The target is a VRR-NUC domain-containing protein from Hyphomicrobiales.

Target sequence: MATPRRIPEWRLQHAAIKALFQARKEGMALRYAASMNAGLRSPRDRAIAKATGMAAGEPDLNIYLPKGRLLQIEYKTEDGELSSEQIDAHAEILDLGFPPVAVVVAKDEDDAANQTLKLVRQRIQDIQ

Starting nanobody, numbered sequentially along the chain: QVQLQESGGGLVQAGGSLRLSCAASGTIDSIKYGGWYRQAPGKERELVASIRSDGSTKYADSVKGRFTISRDNAKNTVYLQMNSLKPEDTAVYYCAVLGSIRTRPPRWGTYWGQGTQVTVSS

Modelled complex:
Amino acid sequence: MATPRRIPEWRLQHAAIKALFQARKEGMALRYAASMNAGLRSPRDRAIAKATGMAAGEPDLNIYLPKGRLLQIEYKTEDGELSSEQIDAHAEILDLGFPPVAVVVAKDEDDAANQTLKLVRQRIQDIQ
Amino acid sequence: QVQLQESGGGLVQAGGSLRLSCAASGTIDSIKYGGWYRQAPGKERELVASIRSDGSTKYADSVKGRFTISRDNAKNTVYLQMNSLKPEDTAVYYCAVLGSIRTRPPRWGTYWGQGTQVTVSS
């Protein structure tokens, strides 16, 4: 079965951020912040980032929700695999007792946005 | 939905041994992390032991030297050998696995079992 042309992972995350921005503007109680693991840096800037705590494999997106709830999301294309650094990070987060990092495997931008909003609504509804 | 099958729990006298098994259904293709957690009544769930794909392991201090985590790659199964059991080990034991589902494309995720009771009588 032929697969469709791959959309880069950053476009999936961008679509999710646009949906979260709109939801927050409409009154949904959430805060989001992406990790800054990607990007071009000079050798000096890379050294500073590492020295100040940038961690390999950190989940792409952190979403803070009411009642102290945390939702962390890793975005992947349909062909994407977790890197060894991501696996290690996800395992450590789980070992510490946090909810598992959600892995959103999405075929396109709309799919990524829809899955993200679904996860947020589910986590808000799981009030205990 | 994908679910893990835990087995090997039960009632055992102090000083005894049990071997817990956590078998993925035929849907999990690859295991990158396996862990055993436990929760006693009125307590928070705690990590007991974990094993990663590179073979590295981690143990709670309370079980070091008594418990051994291992995996069988051919069976996609994670084991917890529990020796020298104490009444304090009484809890519901849960298996967690980070792996991929055998689909096209593969789906990565963390999967949990329903839990198996371990009761250690004094």
């Amino acid at each position: 079965m032929a697969t469709p042309r791959r959309i880069p992972e950053w476009r999936l995350q961008h679509a999710a951020i646009k949906a979260l921005f709109q939801a927050r503007k409409e009154g949904m109680a959430l805060r989001y912040a992406a990790s800054m693991n990607a990007g071009l840096r000079s050798p000096r800037d890379r050294a500073i980032a590492k020295a100040t705590g940038m961690a390999a494999g950190e989940p792409d997106l952190n979403i803070y929700l009411p009642k102290g709830r945390l939702l962390q999301i890793e975005y992947k294309t349909e062909d994407g695999e977790l890197s060894s650094e991501q696996i290690d990070a996800h395992a450590e987060i789980l070992d510490l007792g946090f909810p598992p990092v959600a892995v959103v495997v999405a075929k396109d931008e709309d799919d990524a946005a829809n899955q993200t909003l679904k996860l947020v609504r589910q986590r808000i509804q799981d009030i205990q | 939905q994908v679910q893990l099958q835990e087995s090997g729990g039960g009632l055992v006298q102090a000083g005894g041994s049990l071997r817990l098994s956590c078998a993925a259904s035929g849907t999990i293709d690859s295991i990158k992390y396996g862990g055993w957690y436990r929760q006693a009544p009125g307590k928070e769930r705690e990590l007991v032991a974990s094993i990663r794909s590179d073979g590295s392991t981690k143990y709670a201090d309370s079980v070091k030297g008594r418990f051994t985590i291992s995996r069988d790659n051919a069976k996609n199964t994670v084991y917890l050998q529990m020796n020298s059991l104490k009444p304090e080990d009484t809890a519901v034991y849960y298996c967690a696995v980070l792996g991929s589902i055998r689909t096209r494309p593969p789906r990565w995720g963390t999967y949990w079992g329903q839990g198996t009771q371990v009761t250690v009588s004094s």

All structures and binding outcomes here are predicted by a model, not measured.

The first mutant combines Y33I in CDR1 with L98S in CDR3, and predicted binding is much weaker. The binder's Y33 originally lies against target A91, L94 and D95 and hydrogen-bonds to D95, while L98 grazes target I87, H90 and A91. Isoleucine cannot make that bond, and serine offers little nonpolar surface. Either loss could matter, but the model cannot place this mutant reliably.

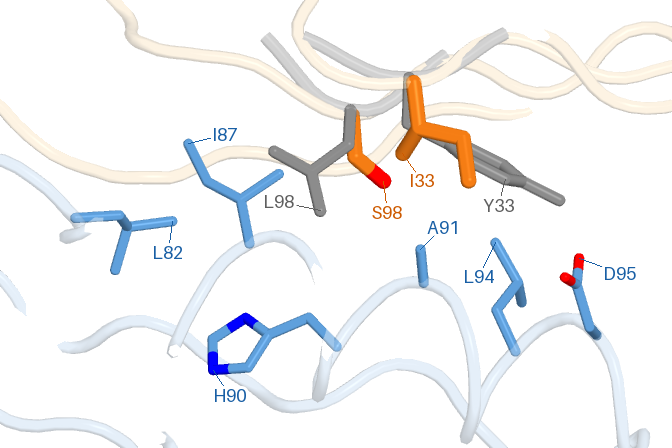
Y33I and L98S overlaid on the earlier pose near target H90, A91, L94 and D95, with old side chains gray, new ones orange and target residues blue. Dashes in these pictures mark polar contacts in a single prediction; a bond that most other predictions lack is treated as absent in the text.

With K58V, I101V and T110V, the modelled interaction gets stronger. T110 rested on target P100; valine, with a methyl in place of the hydroxyl, also reaches target L94, although the binder's W112 loses that contact. Binder position 58 still only brushes target D95, and 101 makes no stable contact, so better nonpolar packing at 110 is the likeliest explanation. All three substitutions are carried forward.

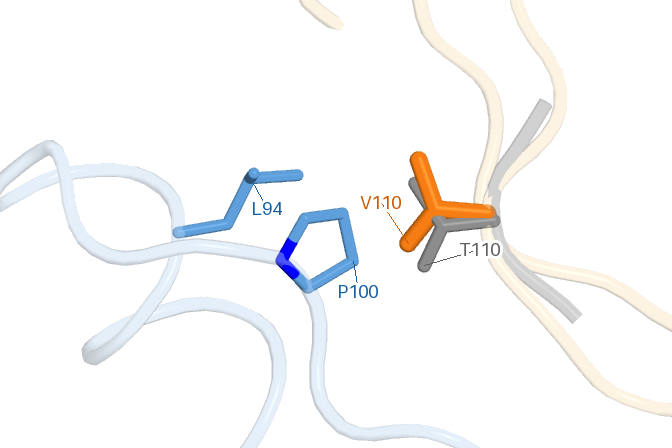
T110V beside target L94 and P100.

Adding L98V, P105D and V110I makes the nanobody far less likely to bind, by the model, and no reliable pose emerges. The binder's P105 had rested on target E78 and V105, so aspartate may be repelled by the glutamate. The shorter side chain at 98 or the larger one at 110 could also spoil the fit.

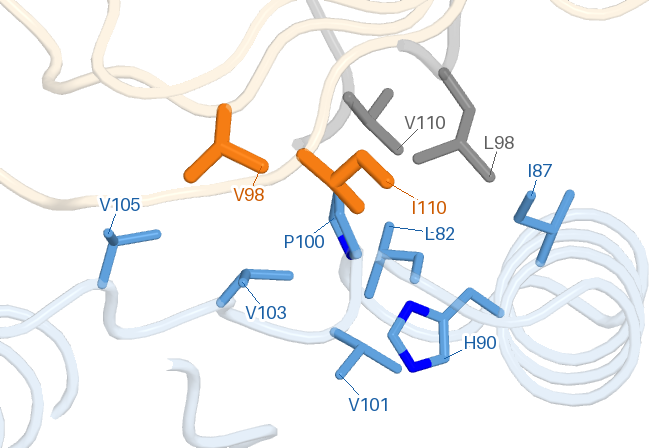
V110I and L98V among target L82, H90, P100 and V103.

The pair R52N and W108M is computed to be highly unfavorable. R52 had formed a salt bridge with target D95, and W108 had covered target E81, L82 and V103. Removing both a positive charge and a broad ring plausibly costs two anchors, though the mutant's pose is too uncertain to confirm this.

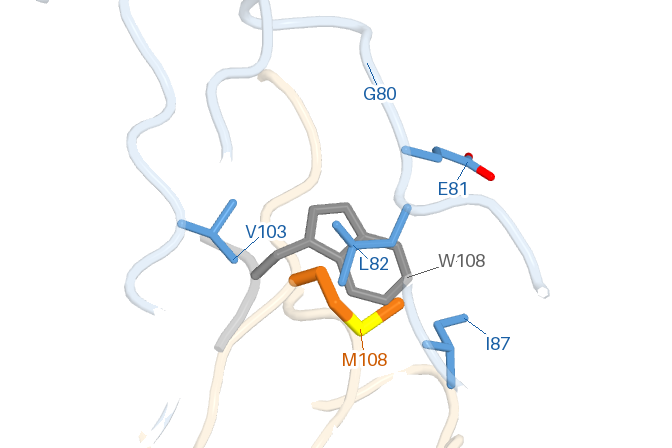
W108M overlaid on the earlier pose, near target E81, L82 and V103.

Predicted binding is stronger with S56K, L98F and P106R. Where leucine only skimmed the surface, F98 sits against target L82 and H90, suggesting that its ring fills an underused space. K56 has no stable partner in this pose, and R106 only grazes target E78, E81 and V105. The three substitutions together join the best design so far.

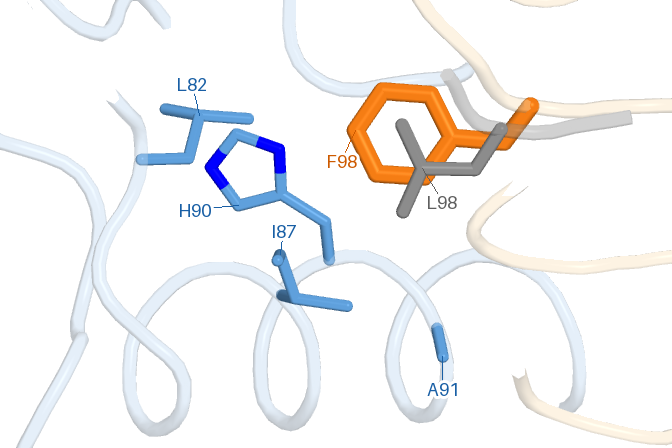
L98F facing target L82, I87, H90 and A91.

A mutant carrying Y33D and V110G is expected to be a weaker binder. D33 loses tyrosine's hydrogen bond to target D95 and brings a negative charge close to it, while glycine gives up valine's packing against target L94 and P100. The pose shifts, and the binder's S50 also loses its bond to D95. Repulsion and lost packing probably both contribute.

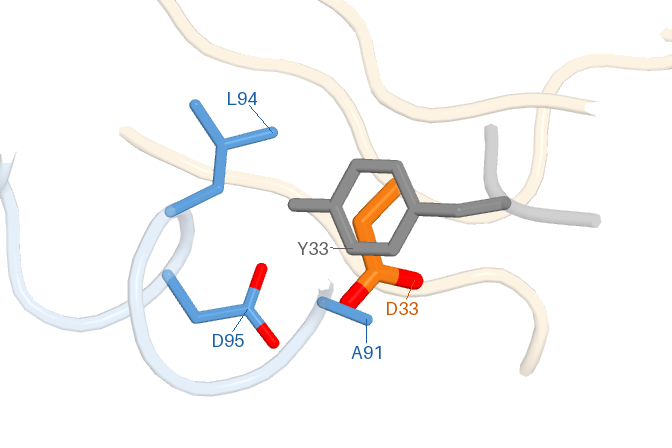
Y33D next to target A91, L94 and D95.

After S50T and F98Y, the modelled interaction gets much weaker. T50 keeps the hydrogen bond to target D95, and Y98 trades target L82 for I87 while hydrogen-bonding to H90. The binder's L47 loses contact with D95, but other framework contacts appear. The contacts do not explain so large a decline.

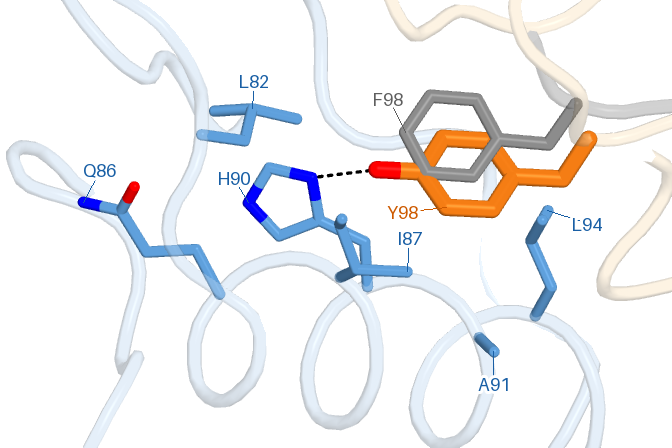
F98Y amid target L82, I87, H90 and L94.

Together, K32V and T103S are computed to be favorable, and both are kept. V32 leans on target I87 as lysine did, and an uncharged side chain may better suit that hydrophobic neighbor. Binder position 103 has no stable contact before or after. Elsewhere, framework R45 gains a contact with target Q128.

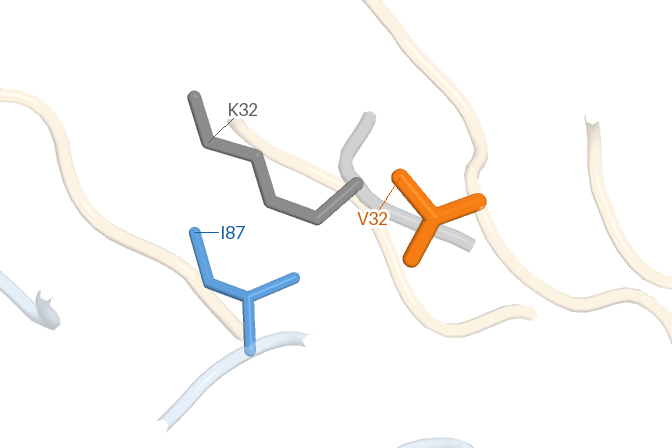
K32V alongside target I87.

Introducing S50N and F98L makes predicted binding much weaker. N50 still hydrogen-bonds to target D95. In the best design so far, however, F98 fits against target I87, H90, A91 and L94, whereas leucine only brushes L82 and H90 in a shifted pose. Lost ring packing is a plausible cause, though asparagine may share the blame.

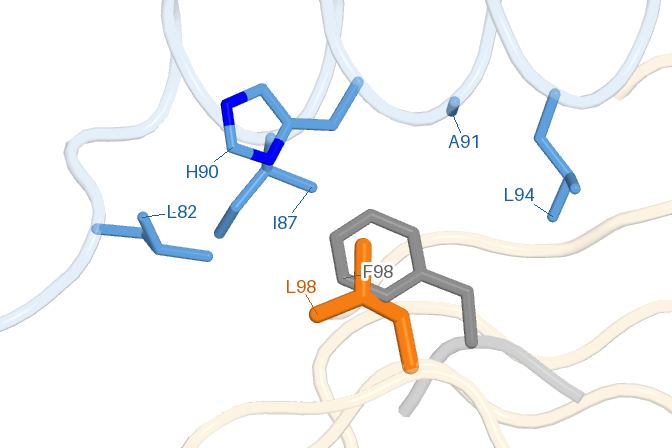
F98L with target L82, I87, H90, A91 and L94.

The combination of Y33W, F98L and V110T is far less likely to bind, by the model. Much of the interface survives: W33 meets target A91 and L94 and hydrogen-bonds to D95, T110 stays on target P100, and L98 loses only target I87. A bulkier ring at 33, a missing ring at 98 and added polarity at 110 may each fit less well, but the contacts leave the size of the loss unexplained.

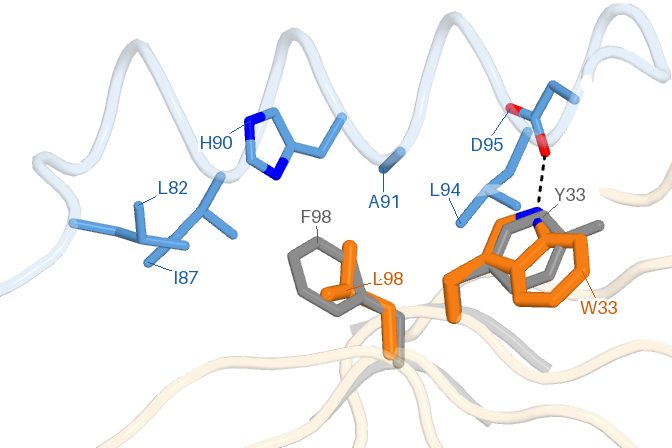
F98L and Y33W near target I87, H90, L94 and D95.

With F98S and R107V, the modelled interaction gets weaker. Serine retains none of the ring's contacts with the target helix. R107 had hydrogen-bonded to the backbone of target E78 and G80 and touched V105, and the short, nonpolar valine does neither. The pose shifts, and either loss could be responsible.

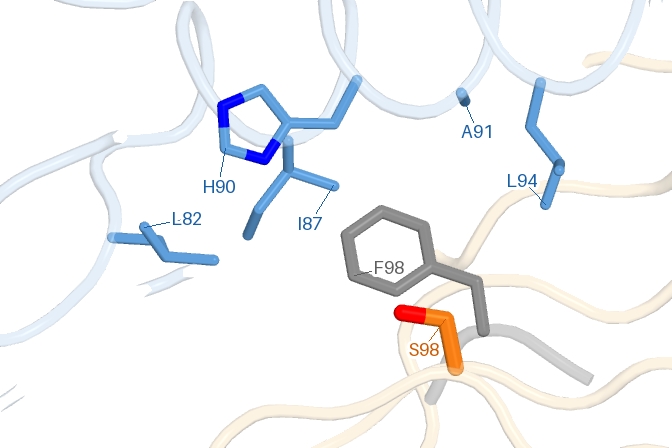
F98S opposite target I87, H90, A91 and L94.

The CDR2 substitutions R52V and V58I are expected to give a much weaker binder. V52 cannot form arginine's salt bridge with target D95 and only grazes target I87, D88 and A91, while I58 sits more loosely on D95 as the pose shifts. Both mutants lacking R52 fare badly, suggesting that this acidic patch favors a positive partner, although neither isolates the substitution.

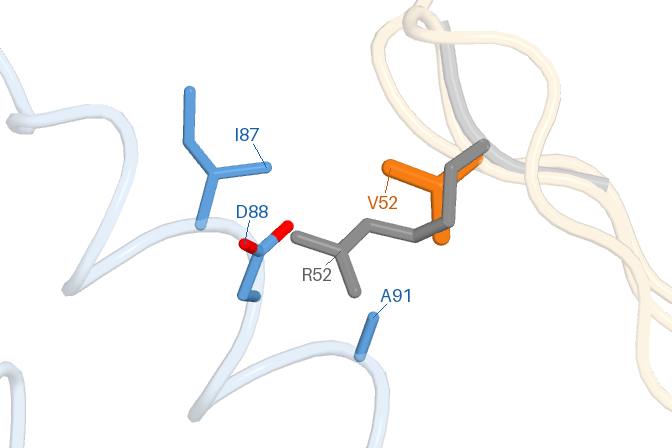
R52V near target I87, D88 and A91, with the old binder overlaid on the new pose.

For K56A with R106H, predicted binding is far weaker. In the best design so far, K56 forms a salt bridge with target D95, which alanine cannot make. The backbone hydrogen bond between R106 and target E81 also gives way to glancing contacts. Removing positive charge near two acidic regions may be the cost.

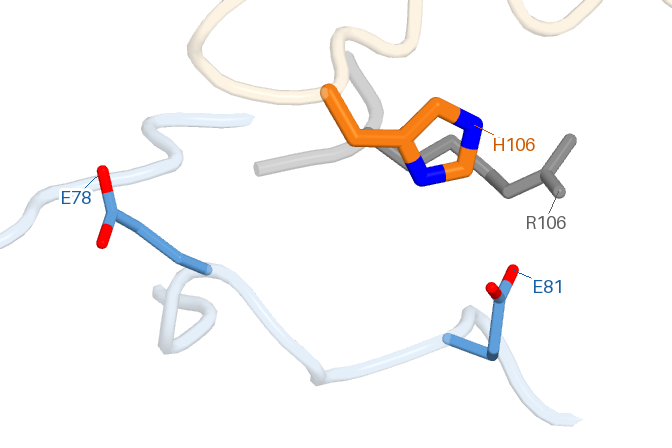
R106H beside target E78 and E81, with the old binder superimposed on the new pose.

Pairing K56E with F98L is computed to be strongly unfavorable. Glutamate loses the salt bridge with target D95 and places a negative charge near target D88. The pose shifts, leaving L98 with only a light touch on target H90. Charge repulsion probably compounds the loss of the ring.

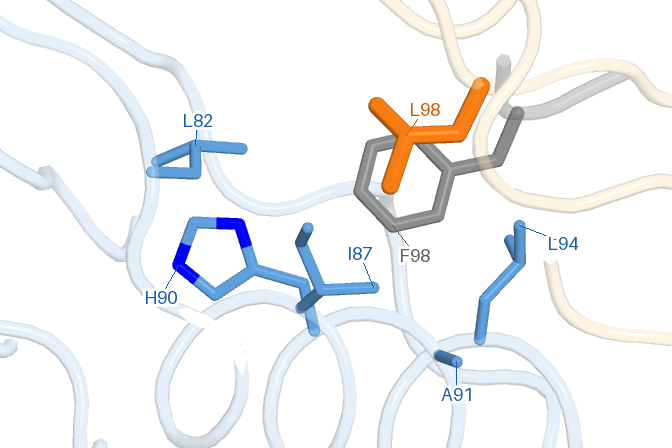
F98L shown with target L82, I87, H90 and L94.

The mutant with V32Y and D54T is more likely to bind, by the model, and both substitutions are retained. Y32 keeps the contact with target I87, perhaps over a broader surface. Binder position 54 has no stable contact either way, but removing its negative charge may suit the acidic helix. In the shifted pose, the binder's Y33 hydrogen-bonds to target D95 and its Y37 to the backbone of target L94. Several unfavorable mutants gain these same bonds, so they alone cannot explain the improvement.

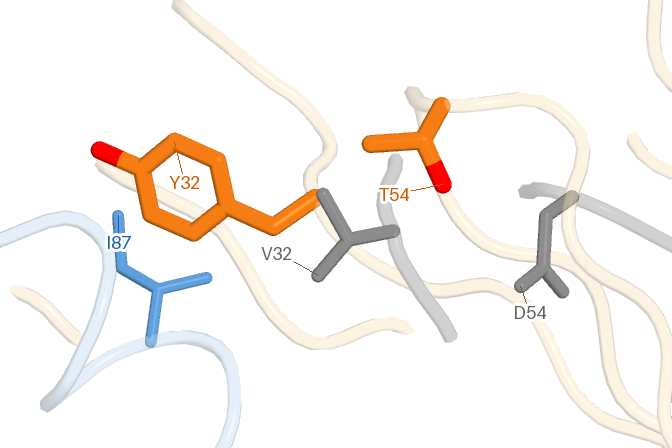
V32Y and D54T, shown with target I87.

Combining V58K, F98L and W108Y weakens predicted binding. L98 meets target L94 but gives up L82, I87 and H90. Y108 keeps target L82, V103 and V105 but loses E81, and binder position 58 only brushes target D95 in either form. The smaller CDR3 side chains probably cover the surface less well, despite new contacts from CDR1 and CDR2.

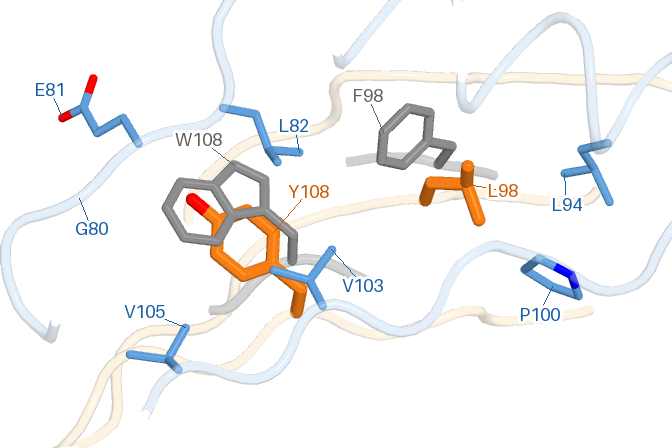
W108Y and F98L among target E81, L82, L94, V103 and V105.

The best design overall carries K32Y, D54T, S56K, K58V, L98F, I101V, T103S, P106R and T110V. Its predicted binding is much stronger than that of the starting nanobody, and its interface is modelled with confidence.

Final sequence: QVQLQESGGGLVQAGGSLRLSCAASGTIDSIYYGGWYRQAPGKERELVASIRSTGKTVYADSVKGRFTISRDNAKNTVYLQMNSLKPEDTAVYYCAVFGSVRSRPRRWGVYWGQGTQVTVSS

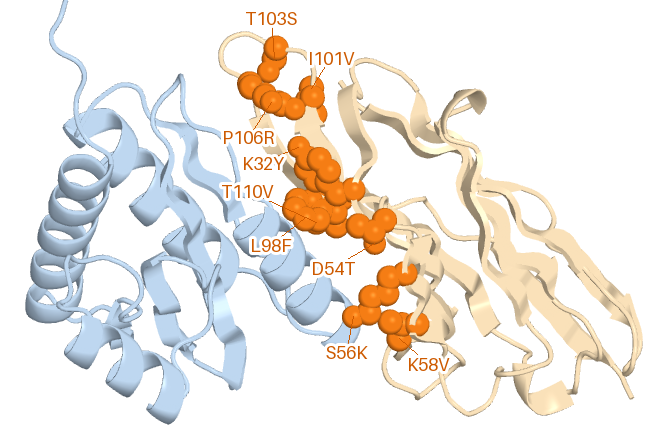
The final complex, with the target pale blue, the binder pale orange and side chains that differ from the start as orange spheres.

The predictions favor a binder that meets the target's acidic helix with positive charge and hydrogen-bond donors. Binder R52 pairs with target D88 and D95, Y33 and S50 bond to D95, and lysine at 56 can reach it in some poses. The neighboring nonpolar surface appears to suit rings and compact hydrophobic groups: binder Y32 on target I87, F98 on target L82, I87 and H90, W108 on target L82, V103 and V105, P105 on target E78 and V105, and V110 on target L94 and P100.

Because substitutions come in groups, each preference is an inference. Phenylalanine at 98 has the most consistent support, as every mutant that replaces it fares worse, even with tyrosine. The predictions also argue against acidic residues at binder positions 33, 56 and 105, against removing the arginines at 52, 106 and 107, and against shrinking the aromatic side chains at 33 and 108.